Side-chain replacements in a minibinder against an HTH LytTR-type domain-containing protein

The target is an HTH LytTR-type domain-containing protein from Bacteroidota.

Target sequence: MRTHTNQMPNASKIAYPYLFEKCPPELADKPKYNVTIPTGDILFIEAQVNYSVIYQHHKPAKVFSITIKNLLPRLEAKANHFIRVHKAYIINIHYVAEYTNKFIILKSGKSIPISKRRWKEVNNALSTFGFYVKAA

Starting binder sequence: MEELIERLVRRYLAYLRLARGIRDPAELARVLASMREVMLEVIAQNPSSAEDILENHAHVADNVLDDYRRRMAGGEDEEEDEDEE

Backbone model:
Amino acid sequence: MRTHTNQMPNASKIAYPYLFEKCPPELADKPKYNVTIPTGDILFIEAQVNYSVIYQHHKPAKVFSITIKNLLPRLEAKANHFIRVHKAYIINIHYVAEYTNKFIILKSGKSIPISKRRWKEVNNALSTFGFYVKAA
Amino acid sequence: MEELIERLVRRYLAYLRLARGIRDPAELARVLASMREVMLEVIAQNPSSAEDILENHAHVADNVLDDYRRRMAGGEDEEEDEDEE
């Protein structure tokens, strides 16, 4: 019965928590943390001091000892639908329902603030994904 | 999103914030125990995630202990109280 897809070939799920994938080779002797989380499961990420809280679809949130500033490049290396909208938030654009000049409204109904200084970048990114800013 | 789970995560994060200022090792042990108990409640609501949840808590707990050891070894002299820098 053993299927190769159910048991990752190289002792896969075991040795170290990795965010998204294994540490790049040039950093292999200095990995702080890499945690495997499928990007499709990520709804949004919230900063809590020096920790990041990754909220997931149908799974409990995970807490990692990495700032969202340092997490963002790792996430961007894997996917183009994440954007930092606020000093405390990264969102998954695929989970956006609508937005205004001040807030992202997620499909769950959660409201996430947009930093004023990030507005231009956020508006451009959401427009590229086919959203239009909702007028007040 | 599951409101009970979200409340439990918020409680966990509140303990995590408290732990950053603790100097008494007995108090730290109690906070870590409380954090673990919160995650056991999350597991009760989501049993299929138990291994992931326990593994994630172990990561957080290790970081809390590493930070504590650095603070007690004198690496941080708490200038935040004195200088407010």

All structures and effects on binding are computed predictions, and none has been tested by experiment.

Step 1. In the starting binder, I5M+L13S+L16W alters helix 1, where L13 lies against target Q48 and V53, L16 rests on target Y51, and I5 has no steady partner. At first look, the set seems to hurt predicted binding badly. The variant cannot be placed reliably on the target. Serine probably leaves a nonpolar patch uncovered, while tryptophan may crowd the tyrosine.

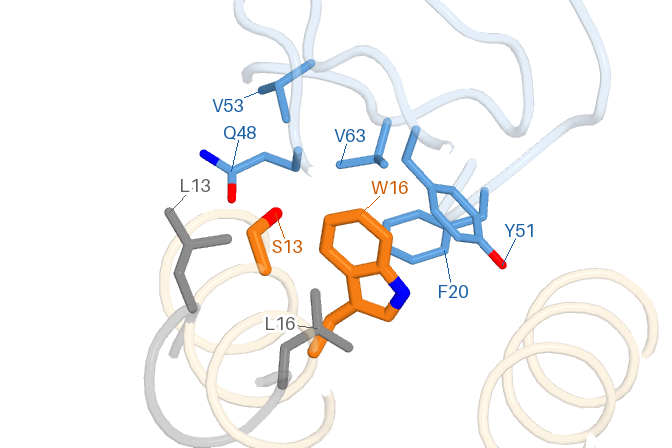
L16W and L13S near target Q48, Y51 and V53, with old side chains gray, new ones orange and target residues blue. Dashes in these pictures mark polar contacts in a single prediction; the text follows the consensus of the predictions, so the two can differ.

Step 2. L13E+R20A+V60H replaces L13 along with R20, which touches target V49, and V60 of helix 3, which meets target V63. Versus the running best, modeled binding is much weaker. No dependable binding mode emerges. Glutamate and histidine bring polar groups up against target valines, where shedding water is likely to be costly.

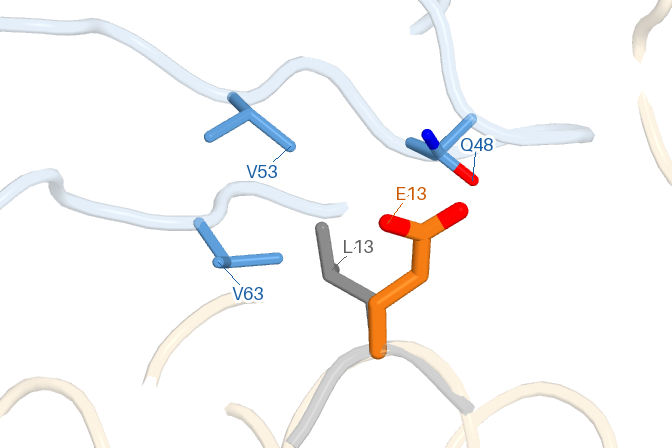
L13E overlaid on the earlier pose, beside target Q48, V53 and V63.

Step 3. E6Q+N56D+H59F changes two helix 3 residues that hydrogen-bond to the target backbone, N56 at V63 and H59 at S65. H59 also touches target Y33, and E6 only grazes target K110. Against the target, the set makes for a far worse predicted binder. Its position is uncertain. Neither aspartate nor phenylalanine has a side-chain hydrogen-bond donor, which may undo the backbone pairing.

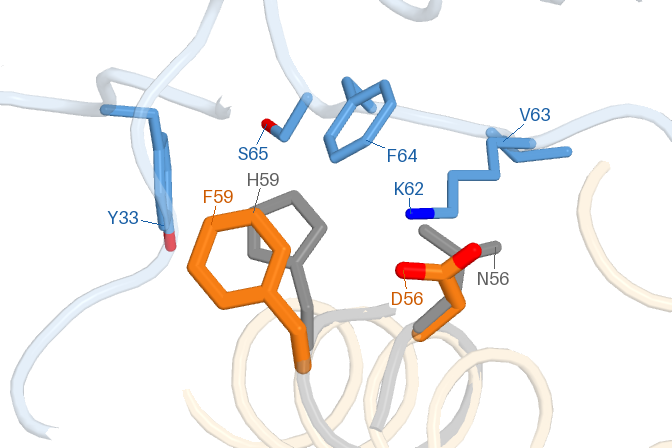
N56D and H59F overlaid on the earlier pose, beside target Y33, V63 and S65.

Step 4. S49T+D52L+E55Y affects loop residue S49, which touches target P60, D52, which lies along target K62, and E55, which has no lasting contact. Predicted affinity for the target worsens sharply. The model settles on no clear arrangement. Removing two acidic groups near a lysine-bearing stretch of the target may reduce electrostatic attraction.

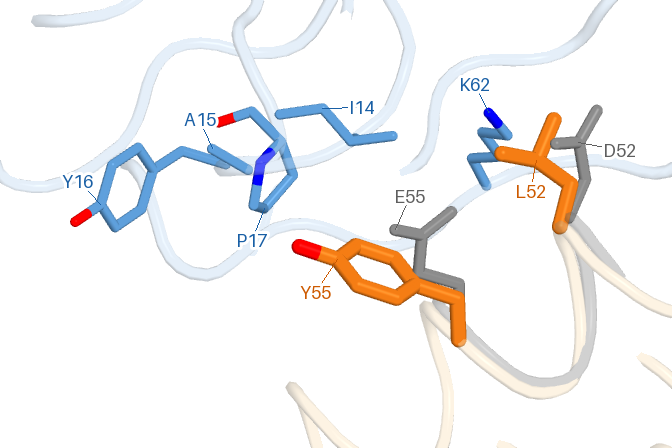
D52L and E55Y overlaid on the earlier pose, beside target Y16, P17 and K62.

Step 5. R20T+N63V+V64M replaces the arginine beside target V49 and two helix 3 residues. N63 hydrogen-bonds to target Y51 and S65, and V64 brushes that tyrosine. On a quick pass, the set seems to hurt modeled binding greatly. New contacts cannot be assigned, but valine's inability to make the asparagine's hydrogen bonds is a plausible cause.

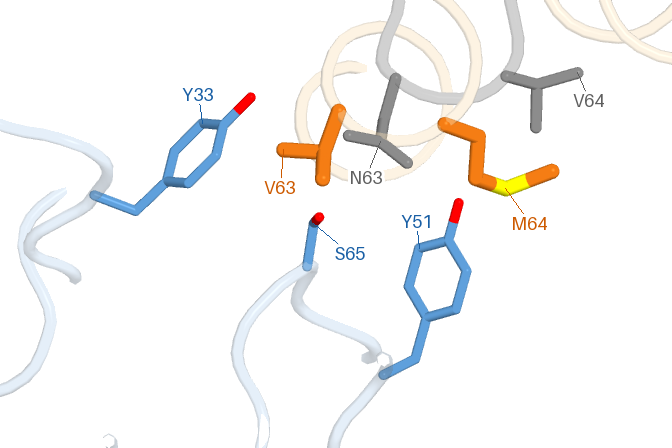
N63V and V64M overlaid on the earlier pose, beside target Y33, Y51 and S65.

Step 6. L16E+I53V+N63Q changes both L16 and N63 at target Y51, and shortens I53, which rests on target P60. Compared with the running best, predicted binding is far weaker. The docking is unreliable. Glutamate puts a charge where leucine covered an aromatic ring, and glutamine may carry its amide too far out to keep the hydrogen bonds.

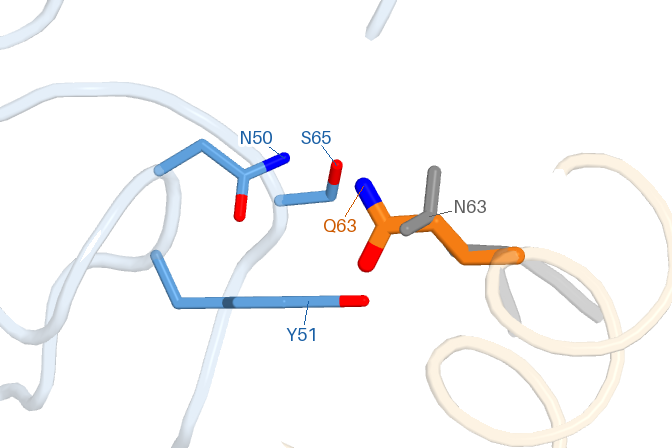
N63Q overlaid on the earlier pose, beside target N50, Y51 and S65.

Step 7. L13F+R17K+V64I keeps each residue's chemical class. L13 sits on target Q48 and V53, R17 hydrogen-bonds to that glutamine, and V64 skims target Y51. Against the target, the result is expected to be a much worse binder. No trustworthy complex forms in the model. Shape may matter here, since phenylalanine is bulkier than leucine and lysine lacks arginine's reach.

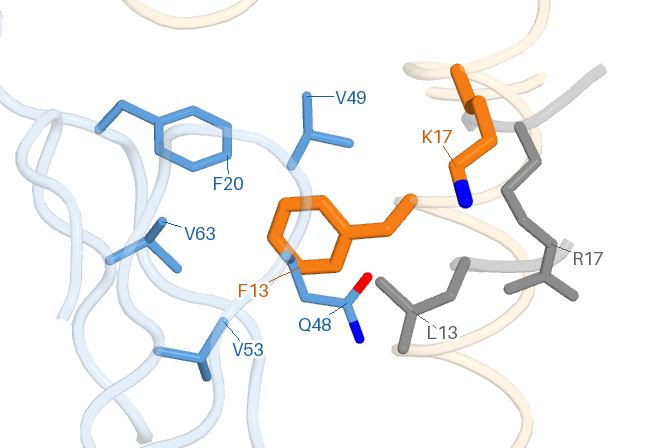
L13F and R17K with target Q48, V49 and V53.

Step 8. R20S+S49Y shrinks the residue touching target V49 and enlarges the one touching target P60. Computed affinity improves greatly, and this design becomes the running best. Y49 lies against target K59 and P60, while S20 just reaches target V49. The binder shifts, so that V9 leaves target A61, and V42 and N46 leave target P60. An aromatic ring plausibly suits the proline and the lysine's nonpolar stem, although neither replacement is tested alone.

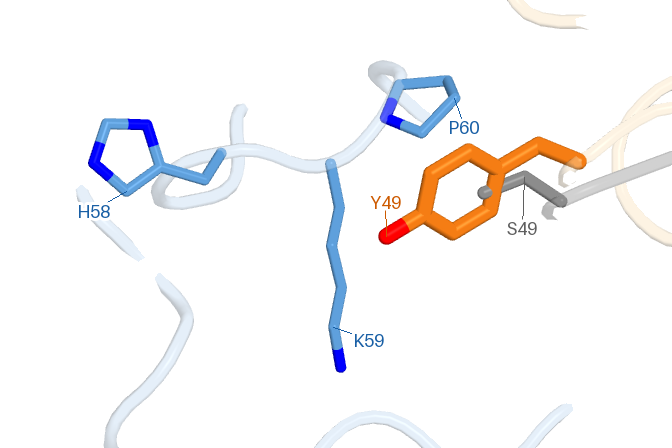
S49Y with target H58, K59 and P60.

Step 9. H59A+N63F replaces H59, which touches target Y33 and bonds to the backbone of target S65, and N63, which bonds to target Y51 and S65. At first look, the pair seems to hurt predicted binding severely. The binder has no well-defined placement, probably because neither new side chain can maintain the hydrogen bonds around target S65.

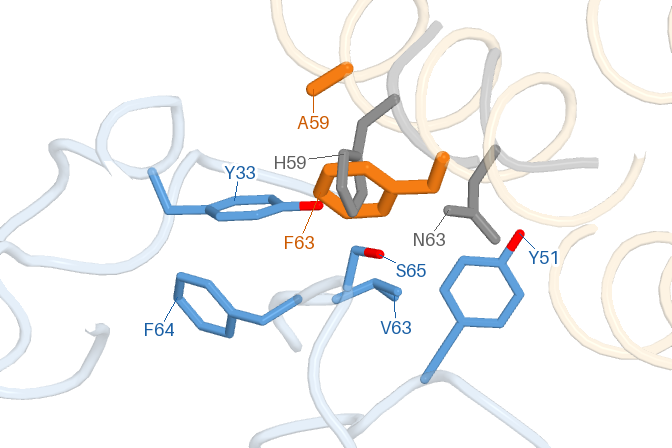
N63F and H59A with target Y33, Y51 and S65.

Step 10. L13Q+R17Y+D62Y alters L13, on target Q48 and V53, R17, on target Q48 and V49, and the unengaged D62. Versus the running best, modeled binding is much weaker. Q13 keeps only target Q48, Y17 keeps only target V49, and Y62 reaches target K32. The binder moves, gaining contacts near its N-terminus while Y49 and I53 leave target P60. The gains apparently fail to offset this separation and the loss of R17's hydrogen bond.

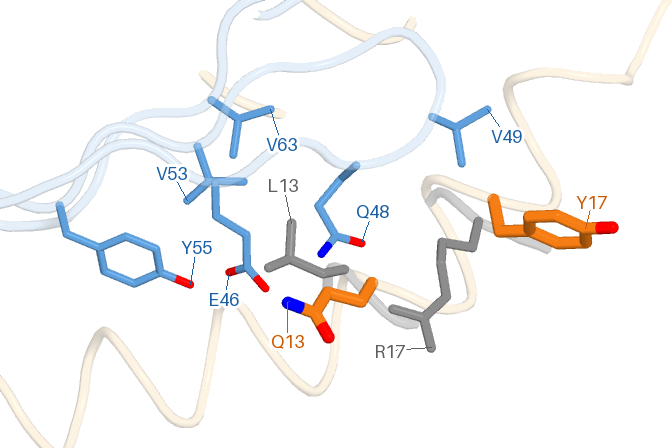
L13Q and R17Y with target Q48, V49 and V53.

Step 11. M1L+E82Q changes residues near opposite ends of the binder, neither in steady contact. Against the target, the pair makes for a worse predicted binder. The new residues also stay clear of the target, so the contacts do not explain the result.

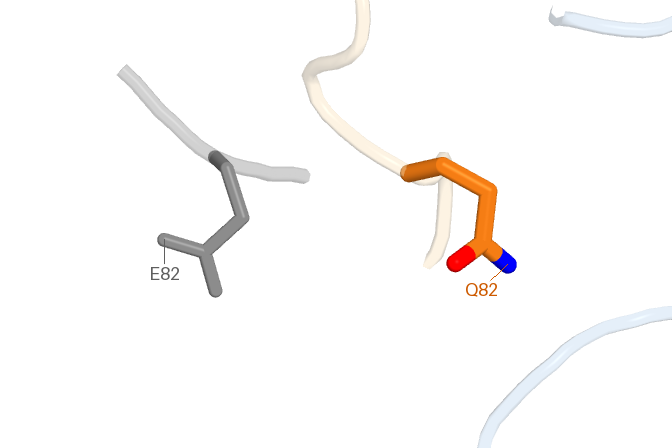
E82Q with the old binder overlaid on the new pose and no target residue close enough to draw.

Step 12. L16N+D81E+E84R replaces the leucine on target Y51 and two tail residues. D81 touches target K69, and E84 forms a salt bridge with target K87. Predicted affinity worsens greatly. The variant's contacts cannot be read with confidence. Asparagine probably covers the tyrosine poorly, and arginine may repel the lysine that glutamate attracted.

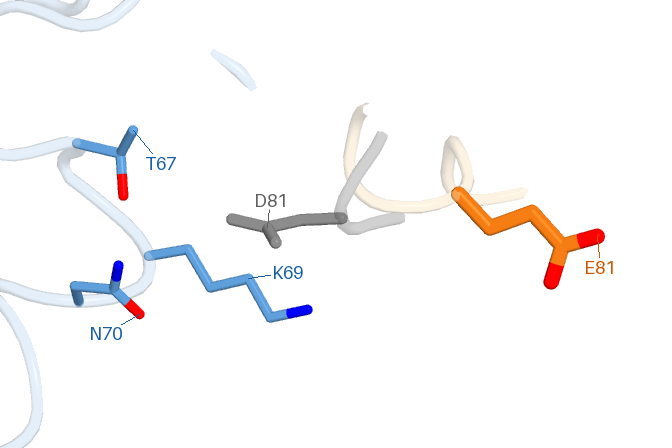
D81E overlaid on the earlier pose, beside target T67, K69 and N70.

Step 13. D62L+D81N+E82A removes three negative charges, of which only D81 has a steady partner, target K69. On a quick pass, the set seems to hurt modeled binding. In a shifted pose, N81 hydrogen-bonds to the target backbone at V49, Y51 and I68, A82 grazes target K87, and L62 stays free. These added contacts do not explain the decline, though ordering a flexible tail may carry a cost.

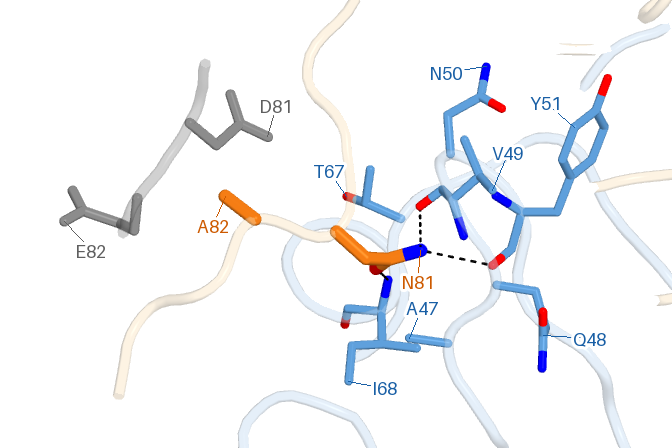
D81N and E82A with the old binder overlaid on the new pose, near target V49, Y51 and I68.

Step 14. H59Q+D67R+D83N replaces the histidine at target Y33 and S65, the unengaged D67, and D83, which brushes target R117. Compared with the running best, predicted binding is stronger, and all three replacements are carried forward. The pose shifts, with Q59 hydrogen-bonding to target Y16 and the backbone of target V63. R67 meets target N50, N83 skims target K87, and D81 bonds to target T67. The longer polar side chains may let helix 3 engage more of the surface.

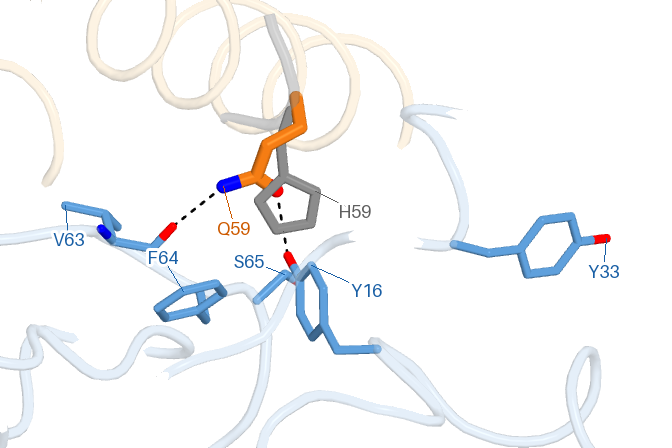
H59Q with target Y16, Y33, V63 and S65.

Step 15. R10Q+S20R+N83D restores two starting residues and replaces R10, which forms a salt bridge with target E46 and a hydrogen bond with target Y55. S20 touches target V49, and N83 grazes target K87. Against the target, the set makes for a worse predicted binder. Q10 keeps the hydrogen bond, R20 still meets target V49, and D83 remains peripheral. The lost salt bridge is a likely contributor, though D81 also loses its bond to target T67.

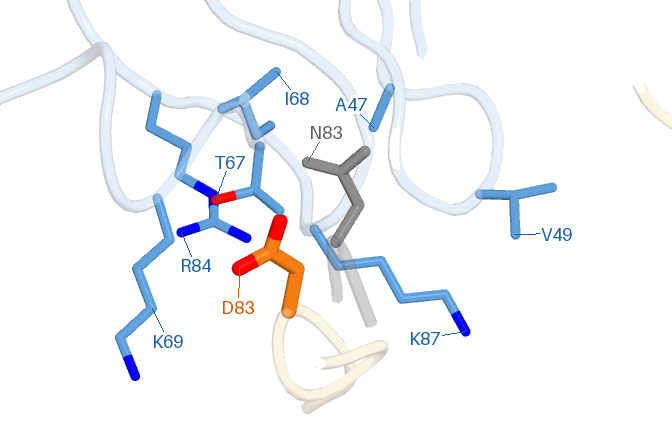
N83D with target T67, R84 and K87.

Step 16. R10H+L13M+V64Y changes the arginine paired with target E46, the leucine on target Q48 and V53, and the valine at the edge of target Y51. Computed affinity worsens sharply. No reliable orientation is found. Histidine is short and mostly uncharged, so it probably cannot sustain the salt bridge, and the other two side chains may fit poorly.

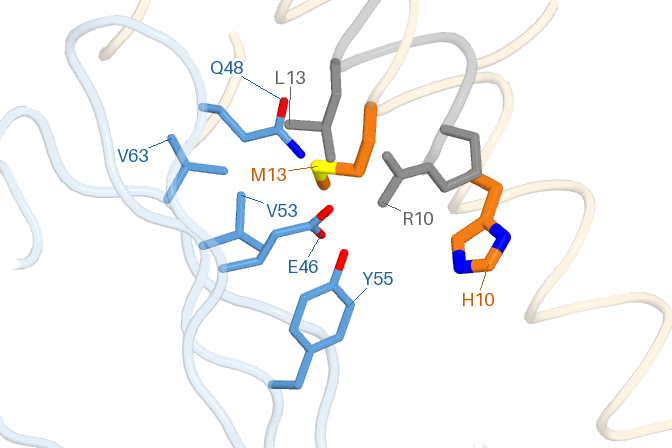
L13M and R10H with target E46, Q48, V53 and Y55.

Step 17. L16V+Y49T+N83I shortens L16, on target Y51, and Y49, which now bonds to the backbone of target H58 while covering target K59 and P60. N83 lightly touches target K87. At first look, the set seems to hurt predicted binding badly. V16 retains its partner, T49 reaches only target P60, I83 is free, and Q59 loses its bond to target Y16. Reduced coverage of the target loop plausibly contributes.

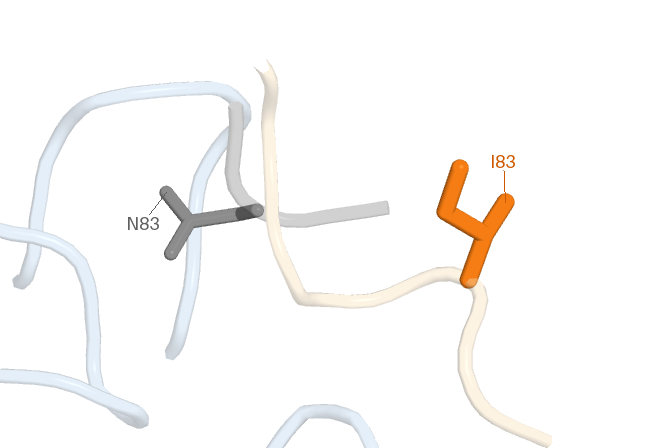
N83I with the old binder overlaid on the new pose and no target residue close enough to draw.

Step 18. Y49H+R67E replaces the tyrosine on the target's H58–P60 loop and reverses the charge beside target N50. Versus the running best, modeled binding is far weaker. H49 has no steady contact, whereas E67 hydrogen-bonds to target N50 and Y51. N63 no longer lies snugly against target Y51, and D81 leaves target T67. The new bonds appear too little to compensate for these losses.

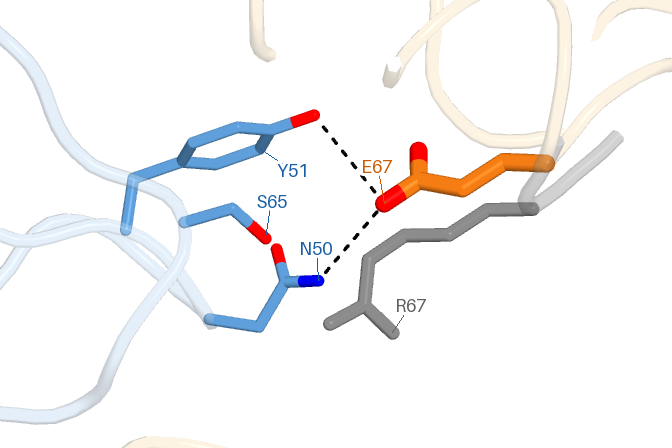
R67E with target N50, Y51 and S65.

Step 19. N46M+N63D+E85D alters N46, which skims target P60, N63, which bonds to target Y51 and S65, and E85, which grazes target K87. Against the target, the set makes for a better predicted binder and is kept. M46 settles against target K59 and P60, D63 preserves the hydrogen bonds, and D85 brushes target R117 and R118. D52 leaves target K62, and D81 leaves target T67. Methionine likely adds nonpolar coverage while aspartate preserves asparagine's shape, but their effects are not separated.

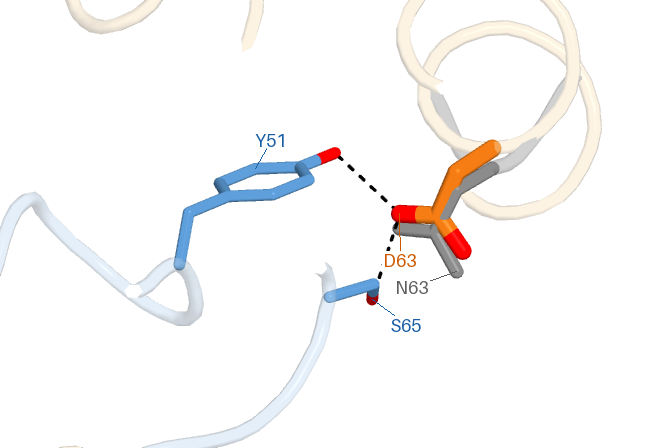
N63D with target Y51 and S65.

The best design overall comes from step 19 and carries R20S+N46M+S49Y+H59Q+N63D+D67R+D83N+E85D. It is predicted to bind far better than the starting design, with a confidently modeled interface.

Final binder sequence: MEELIERLVRRYLAYLRLASGIRDPAELARVLASMREVMLEVIAQMPSYAEDILENHAQVADDVLDRYRRRMAGGEDEEEDENED

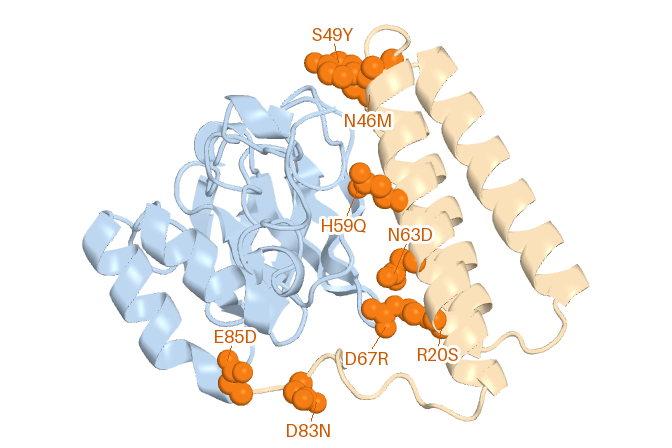
The final complex, with the target pale blue, the binder pale orange and side chains that differ from the start as orange spheres.

On helix 1, the predictions favor leucines at 13 and 16, covering target Q48, V53 and Y51, flanked by arginines at 10 and 17 for target E46 and Q48. At target K59 and P60, they favor large side chains with nonpolar surface, namely tyrosine at 49 and methionine at 46, supported by binder I53. The tyrosine also bonds to the backbone of target H58.

On helix 3, they favor N56 for the backbone of target V63, V60 against that valine, a short hydrogen-bonding asparagine or aspartate at 63 for target Y51 and S65, and arginine at 67 for target N50 and S65. Glutamine at 59 belongs to a favorable set but has no steady contact in the final model.

The predictions disfavor sets that replace either leucine, remove the salt bridge at 10, shrink Y49, or put a nonpolar or longer residue at 63, and extra tail contacts are no assurance of a gain. Because every step combines replacements, these preferences for individual positions remain inferences.